Scientist: The surface this minibinder covers is mostly loop, with a short helical stretch and part of a strand. It belongs to a Bacillota protein of the diadenosine tetraphosphate (Ap4A) hydrolase and HIT hydrolase family.

The target sequence is: MENCLFCKIIKGEIPSSKVYEDDEMLIFKDIAPQAKIHYLLVLKEHFANICEMTDEQAVTLARCLKKLSGMVDELGLQGGFRLVSNKGADACQSVEHLHIHILGGEKLSEKMA

The 74-residue starting binder is: GLLEEHWAIYRQVKANIEAGNVRAVKRLRRKFRRIERRVARAARAGKLSRLEILQNRFIAFTIADNVDRFLAAQ

A model of the two together, with the target as the first chain:
Amino acid sequence: MENCLFCKIIKGEIPSSKVYEDDEMLIFKDIAPQAKIHYLLVLKEHFANICEMTDEQAVTLARCLKKLSGMVDELGLQGGFRLVSNKGADACQSVEHLHIHILGGEKLSEKMA
Amino acid sequence: GLLEEHWAIYRQVKANIEAGNVRAVKRLRRKFRRIERRVARAARAGKLSRLEILQNRFIAFTIADNVDRFLAAQ
């Protein structure tokens, strides 16, 4: 999308600190980290959140999460990590392009929110 | 404009990291600090859209991260 920040990052029109990329997803560092390791996993297809995905997009997301499971040590997440997907204003979603926060690299709070 | 100047610094940083040119990368830090101050002034003056602010923040973070990682490896 022309005005989507993450679409621009995927196209290379805005740079990012990338840690992984393939045909389906891009993983890069969050610019306002909330943990020692804070990545964003972004699907290359544009849709706003899990409530708007098609069945085909759901399969793609599942495949991408499976790929992530195979690179945990490589990404420094071997001690454990948390995945967060935000939808809507109550969850503070600021970019309407599906992304999964990956938080780790240190002991995280037991409080989820 | 400011966004294009910021991009130009990013491209120079990448090229000099690839060349292993530590002195050039260190010199480029002064340039990116100056452009980031100009971006901050423009944002405070209401001269940048929300998207432009985020674009510049991503460029700034990426420059700093690439420079920091490169210099730490020296």

Colleague: The binder lays its third helix across that surface, with helix 1 alongside. Every structure and binding effect here comes from a computational prediction, not a measurement. Each mutant is compared with the parent, the best design up to that point.

Scientist: What does p.Asp65Phe do in helix 3?

Colleague: It is predicted to weaken binding greatly. The aspartate hydrogen-bonds to target Ser17 and forms a salt bridge with target Lys29. Phenylalanine can do neither, which may be why this mutant cannot be placed reliably on the target.

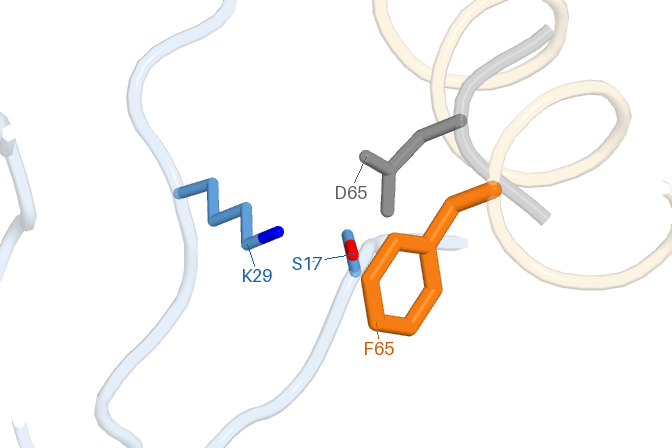
The binder's p.Asp65Phe, with the old side chain gray, the new one orange, and target Ser17 and Lys29 blue. Each close-up shows one of several predicted models, with close polar atoms joined by dashes; the text goes by what most predictions agree on, which may be fewer bonds.

Scientist: And p.Gln55Met, on the same helix?

Colleague: The modelled interaction gets stronger, and this becomes the parent. Glutamine rests against target Ile14, while methionine reaches both Ile14 and Lys8. Binder Leu51 also gains contact with target Asn3. A flexible, nonpolar chain plausibly suits the isoleucine and the hydrocarbon stem of the lysine.

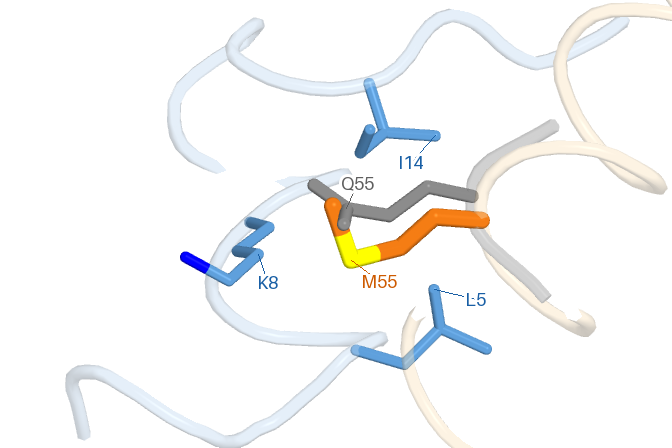
Substitution p.Gln55Met beside target Leu5, Lys8 and Ile14.

Scientist: What about p.Trp7Leu in helix 1?

Colleague: The predicted effect is strongly positive, so it is carried forward. Tryptophan lies against target Glu13, Ile14 and Pro15 and hydrogen-bonds to the Glu13 backbone, whereas leucine only grazes them. Lost contacts don't explain a gain, but perhaps the bulky ring keeps the rest of the binder from settling.

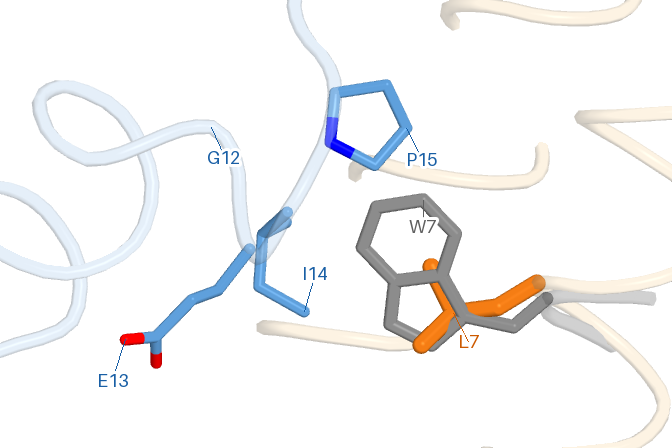
Target Gly12, Glu13, Ile14 and Pro15 near p.Trp7Leu.

Scientist: How does p.Leu51Val fare in helix 3?

Colleague: It is predicted to weaken binding. Leucine sits against target Asn3 and Leu5, but valine just brushes Asn3. It seems too short for this spot, and a new contact between binder Phe58 and target Phe6 does not compensate.

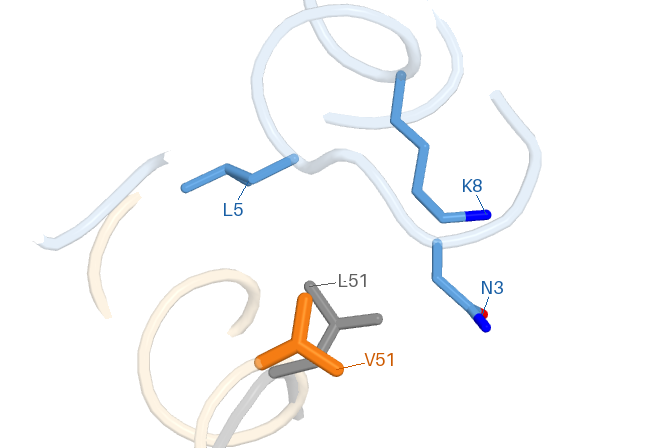
Substitution p.Leu51Val with target Asn3, Leu5 and Lys8.

Scientist: Does the charge reversal p.Glu36Lys matter?

Colleague: Predicted binding is essentially unchanged, so the parent stays. This position is in helix 2, where neither side chain keeps a steady contact with the target.

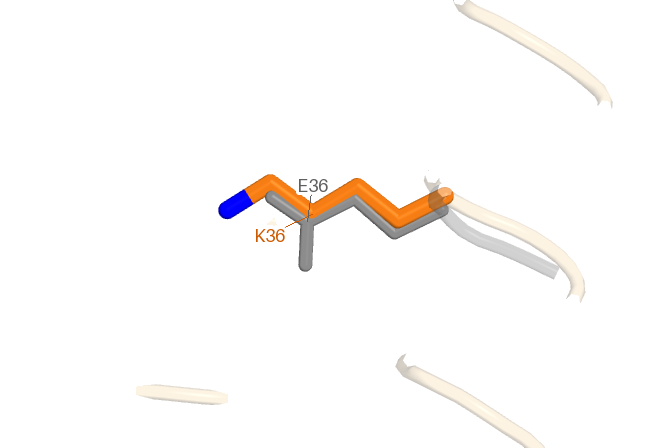
Substitution p.Glu36Lys, with no target residue near enough to show.

Scientist: Back in helix 3, what comes of p.Phe58Gln?

Colleague: It is predicted to strengthen binding and joins the parent. Phenylalanine contacts target Leu5, Ile9, Ser16, Phe28 and Ile31. Glutamine lies against target Ile9 and Ile14 and hydrogen-bonds to the Pro15 backbone, while binder Leu54 eases off target Leu5. Satisfying a polar backbone group may be worth more here than broad hydrophobic coverage.

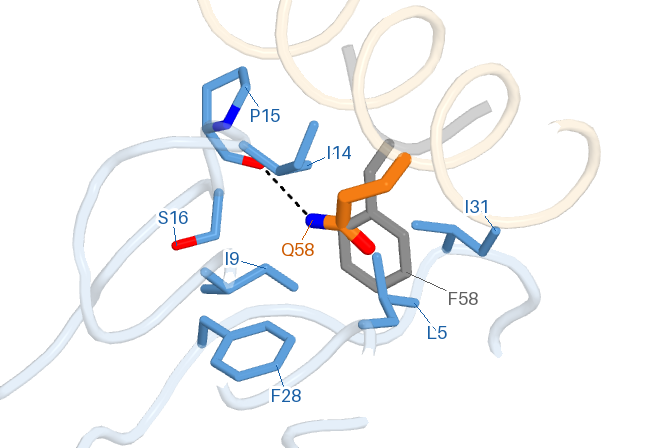
Substitution p.Phe58Gln among target Leu5, Ile9, Ile14, Pro15, Ser16, Phe28 and Ile31.

Scientist: What happens with p.Met55Val?

Colleague: The modelled interaction gets weaker. Valine keeps target Ile14 but loses Lys8, probably for lack of reach. Binder Arg50 gains a hydrogen bond to the target's Ser94 backbone and binder Gln58 meets target Leu5, without making up the difference.

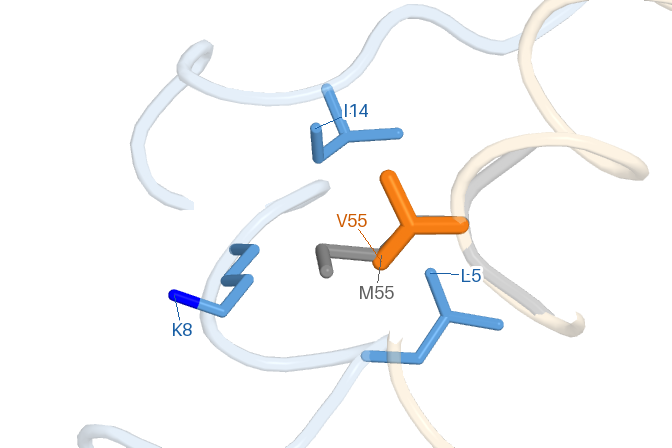
Target Leu5, Lys8 and Ile14 around p.Met55Val.

Scientist: And p.Met55Ile?

Colleague: The predicted effect is negative too. Isoleucine retains target Lys8 and Ile14, and binder Gln58 again meets target Leu5, so contacts alone don't account for it. Valine and isoleucine both branch next to the backbone, which may fit less well than methionine's flexible chain.

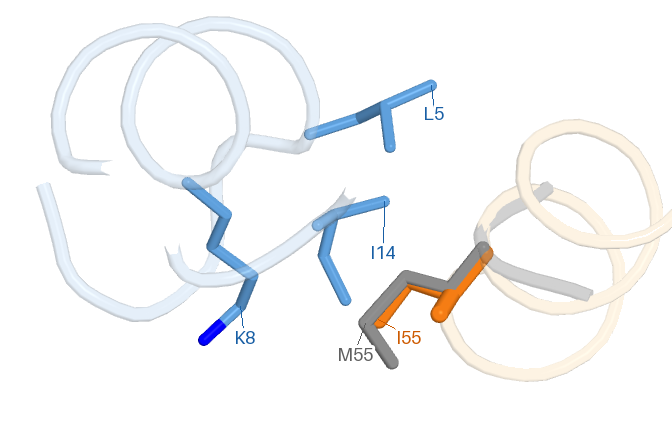
Substitution p.Met55Ile with target Leu5, Lys8 and Ile14.

Scientist: What does p.Arg57Leu change?

Colleague: Very little in predicted binding, and it is not kept. Either side chain only skims target Ile31 from helix 3, so the charge here seems unimportant. Binder Arg50 bonds to the target's Ser94 backbone, with no evident benefit.

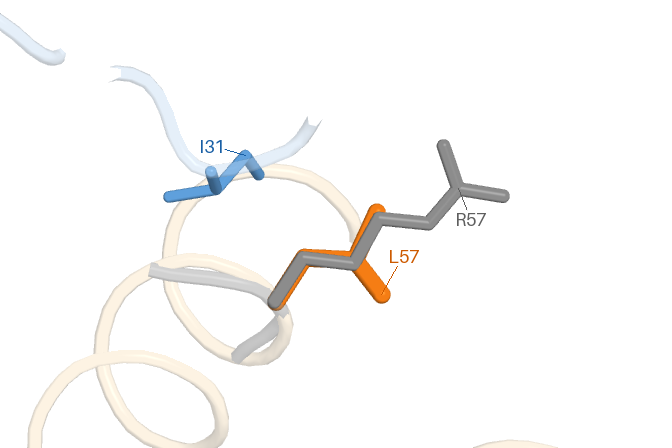
Substitution p.Arg57Leu next to target Ile31.

Scientist: How about nearby p.Ile59Val?

Colleague: The predicted effect is neutral, so isoleucine stays. Both residues nestle against target Ile14 and Pro15. In the mutant, binder Leu3 also meets that Ile14 and binder Leu7 meets Pro15, possibly offsetting the smaller side chain.

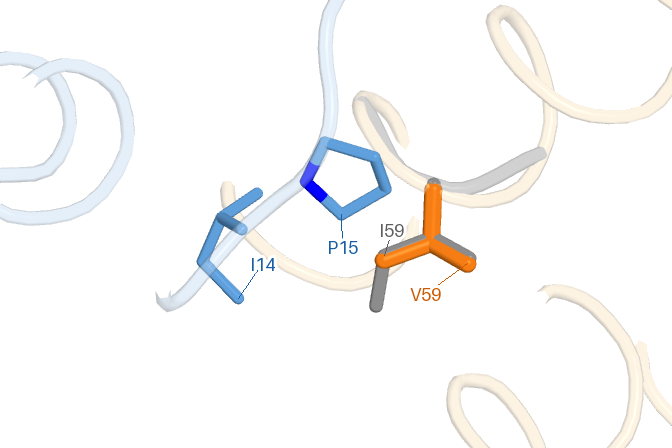
Target Ile14 and Pro15 beside p.Ile59Val.

Scientist: What is the outcome for p.Asp65Trp?

Colleague: The modelled interaction gets much weaker. Tryptophan touches target Ser17 and Lys29, but the hydrogen bond and salt bridge are gone. Binder Arg69 no longer sits near the like charge of that lysine, yet any relief appears small beside the loss.

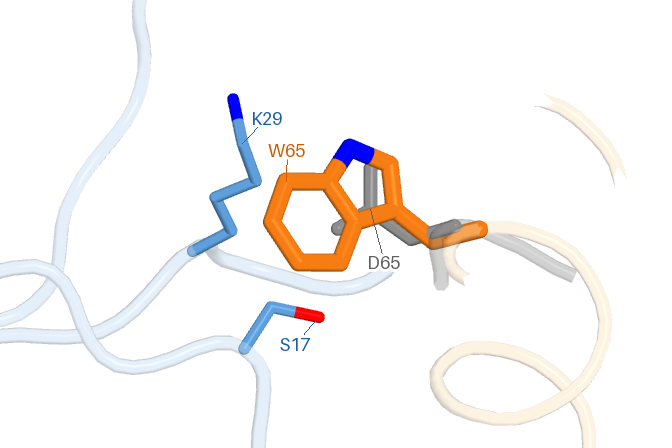
Substitution p.Asp65Trp with target Ser17 and Lys29.

Scientist: And p.Thr62Asn, one helical turn away?

Colleague: It is predicted to weaken binding. Like threonine, asparagine hydrogen-bonds to the target's Pro15 backbone and contacts Pro15 and Ser16. It even adds hydrogen bonds to target Ser17, and binder Arg50 bonds to target Ser94. However, binder Asp65 loses its close packing with target Lys29, so the longer side chain may disturb its neighbor.

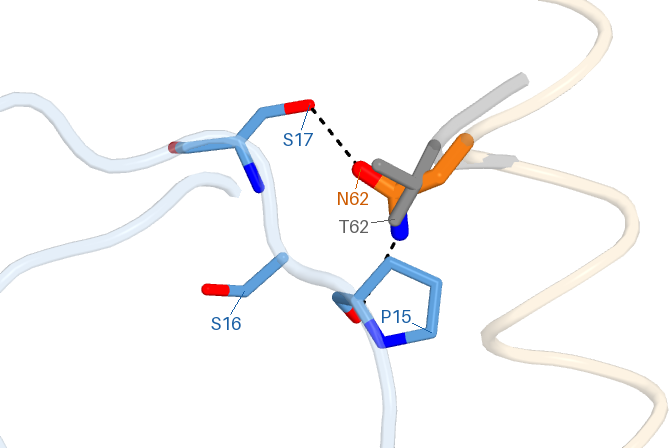
Substitution p.Thr62Asn facing target Pro15, Ser16 and Ser17.

Scientist: How does p.Asp65Tyr compare with the parent?

Colleague: Its predicted effect is strongly negative. Tyrosine leans on target Ser17 and Lys29 without aspartate's polar bonds, and binder Arg69 again parts from the lysine. All three aromatic replacements point to a preference for a small, negatively charged group.

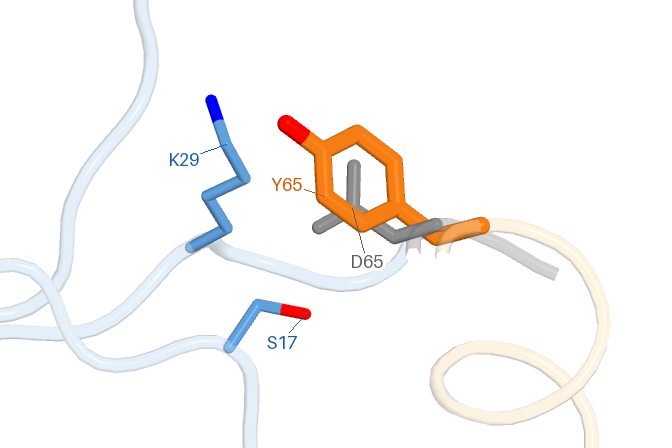
Target Ser17 and Lys29 alongside p.Asp65Tyr.

Scientist: What about p.Phe61Ile, also in helix 3?

Colleague: The modelled interaction weakens. Phenylalanine spans target Lys29 and Ile31, whereas isoleucine reaches only Ile31. Binder Asp65 also packs less closely with the lysine, suggesting that the ring helps hold that side chain in place.

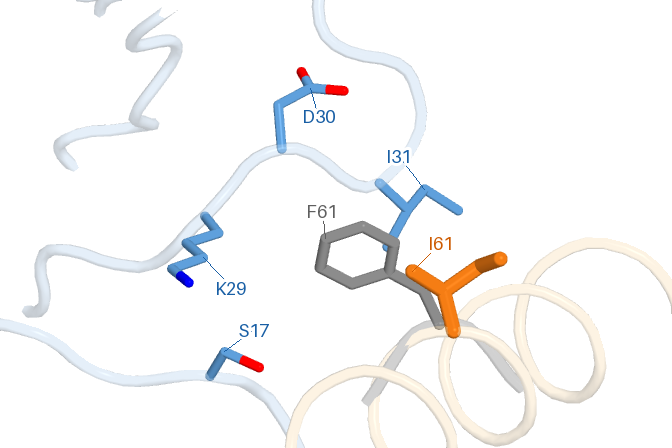
Substitution p.Phe61Ile with target Ser17, Lys29, Asp30 and Ile31.

Scientist: In helix 1, what does p.Tyr10Trp do?

Colleague: Predicted binding stays about level, and the parent keeps tyrosine. Either ring covers target Pro15, which may be all this position needs. New hydrogen bonds from binder Arg50 and Asn66, to target Ser94 and Ser17 respectively, bring no clear advantage.

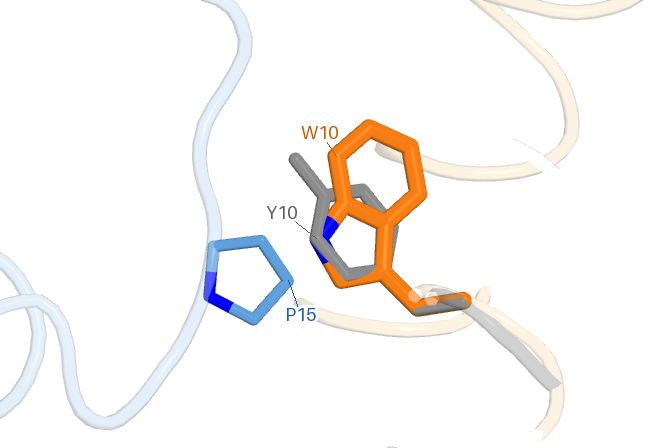
Substitution p.Tyr10Trp beside target Pro15.

Scientist: What follows from p.Thr62His in helix 3?

Colleague: The modelled interaction gets far weaker. Histidine lies against target Pro15, Ser16 and Ser17 but lacks threonine's hydrogen bond to the Pro15 backbone. Binder Asp65 loses its bond to target Ser17, and both it and binder Phe61 loosen against target Lys29. The ring is probably too large here.

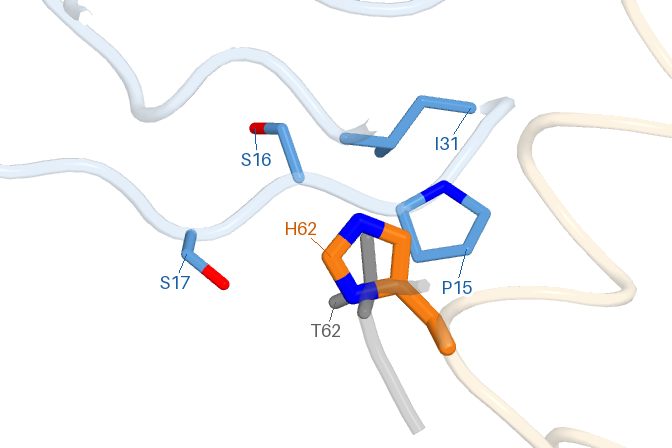
Substitution p.Thr62His with target Pro15, Ser16, Ser17 and Ile31.

Scientist: And p.Leu54Gln, on the same helix?

Colleague: No appreciable change is predicted, so leucine remains. It makes only glancing contact with target Leu5 and Val95, while glutamine hydrogen-bonds to the target's Ser94 backbone. That bond may merely replace one with water.

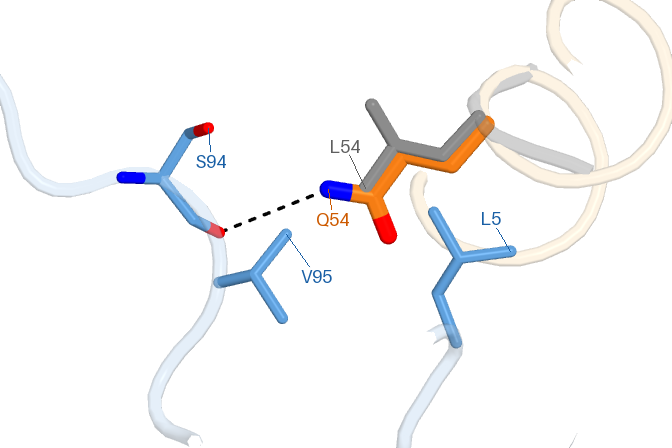
Target Leu5, Ser94 and Val95 near p.Leu54Gln.

Scientist: How does p.Thr62Ile turn out?

Colleague: It is predicted to weaken binding sharply. Isoleucine still meets target Pro15 and Ser16 but has no hydroxyl to bond to the backbone. Binder Phe61 and Asp65 lose the same contacts as with histidine. Asparagine keeps the backbone bond and costs less, which suggests that this bond helps seat the helix.

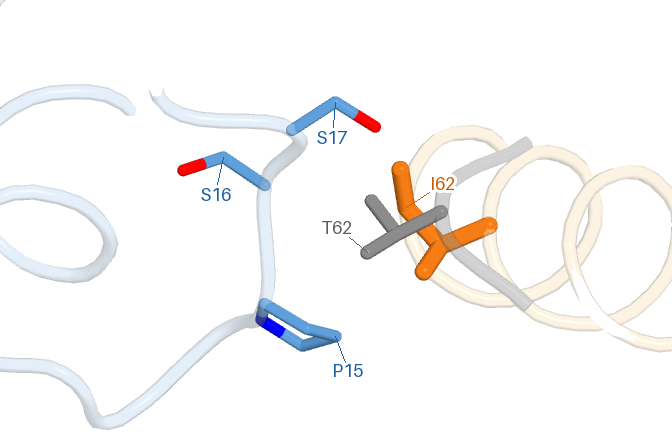
Substitution p.Thr62Ile beside target Pro15, Ser16 and Ser17.

Scientist: What about p.Leu7Phe in helix 1?

Colleague: The predicted effect is strongly negative. Leucine lightly brushes target Glu13, Ile14 and Pro15, whereas phenylalanine rests against Pro15. That contact alone doesn't explain the loss, but with tryptophan also far behind leucine, an aromatic ring may crowd this loop.

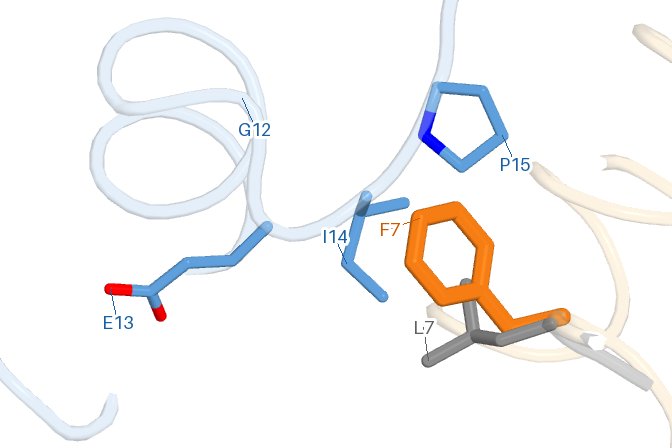
Target Gly12, Glu13, Ile14 and Pro15 around p.Leu7Phe.

Scientist: Which design ranks highest overall?

Colleague: The one carrying p.Trp7Leu, p.Gln55Met and p.Phe58Gln. Its predicted binding is far stronger than that of the starting binder, and its interface is modelled with confidence.

Its sequence is: GLLEEHLAIYRQVKANIEAGNVRAVKRLRRKFRRIERRVARAARAGKLSRLEILMNRQIAFTIADNVDRFLAAQ

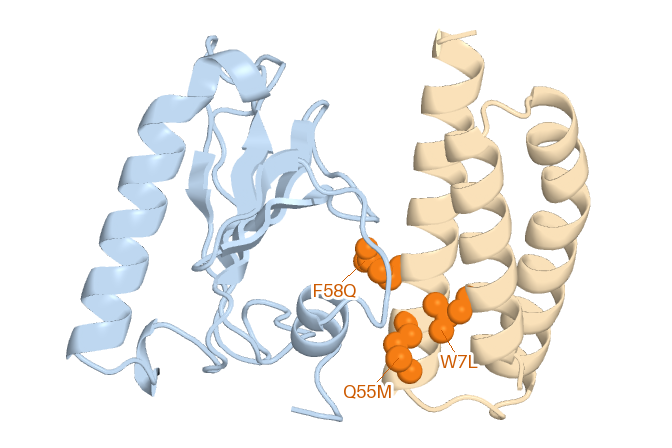
The whole final complex, with the target pale blue, the binder pale orange, and the side chains that differ from the start as orange spheres.

Scientist: So what does this target want from a binder?

Colleague: The predictions favor an interface carried by helix 3, with well-placed polar groups. Binder Gln58 and the compact Thr62 hydrogen-bond to the target's Pro15 backbone, while the small, acidic Asp65 pairs with target Ser17 and Lys29. Around them, nonpolar side chains need enough reach: binder Leu51 for target Asn3 and Leu5, the flexible Met55 for target Lys8 and Ile14, and the Phe61 ring for target Lys29 and Ile31. In helix 1, leucine is preferred at position 7, and either tyrosine or tryptophan serves at 10.

Binder positions 36, 54, 57 and 59 tolerate the substitutions tried. The predictions argue against aromatic rings at 7 and 65, larger or nonpolar residues at 62, and side chains that branch next to the backbone at 51, 55 and 61.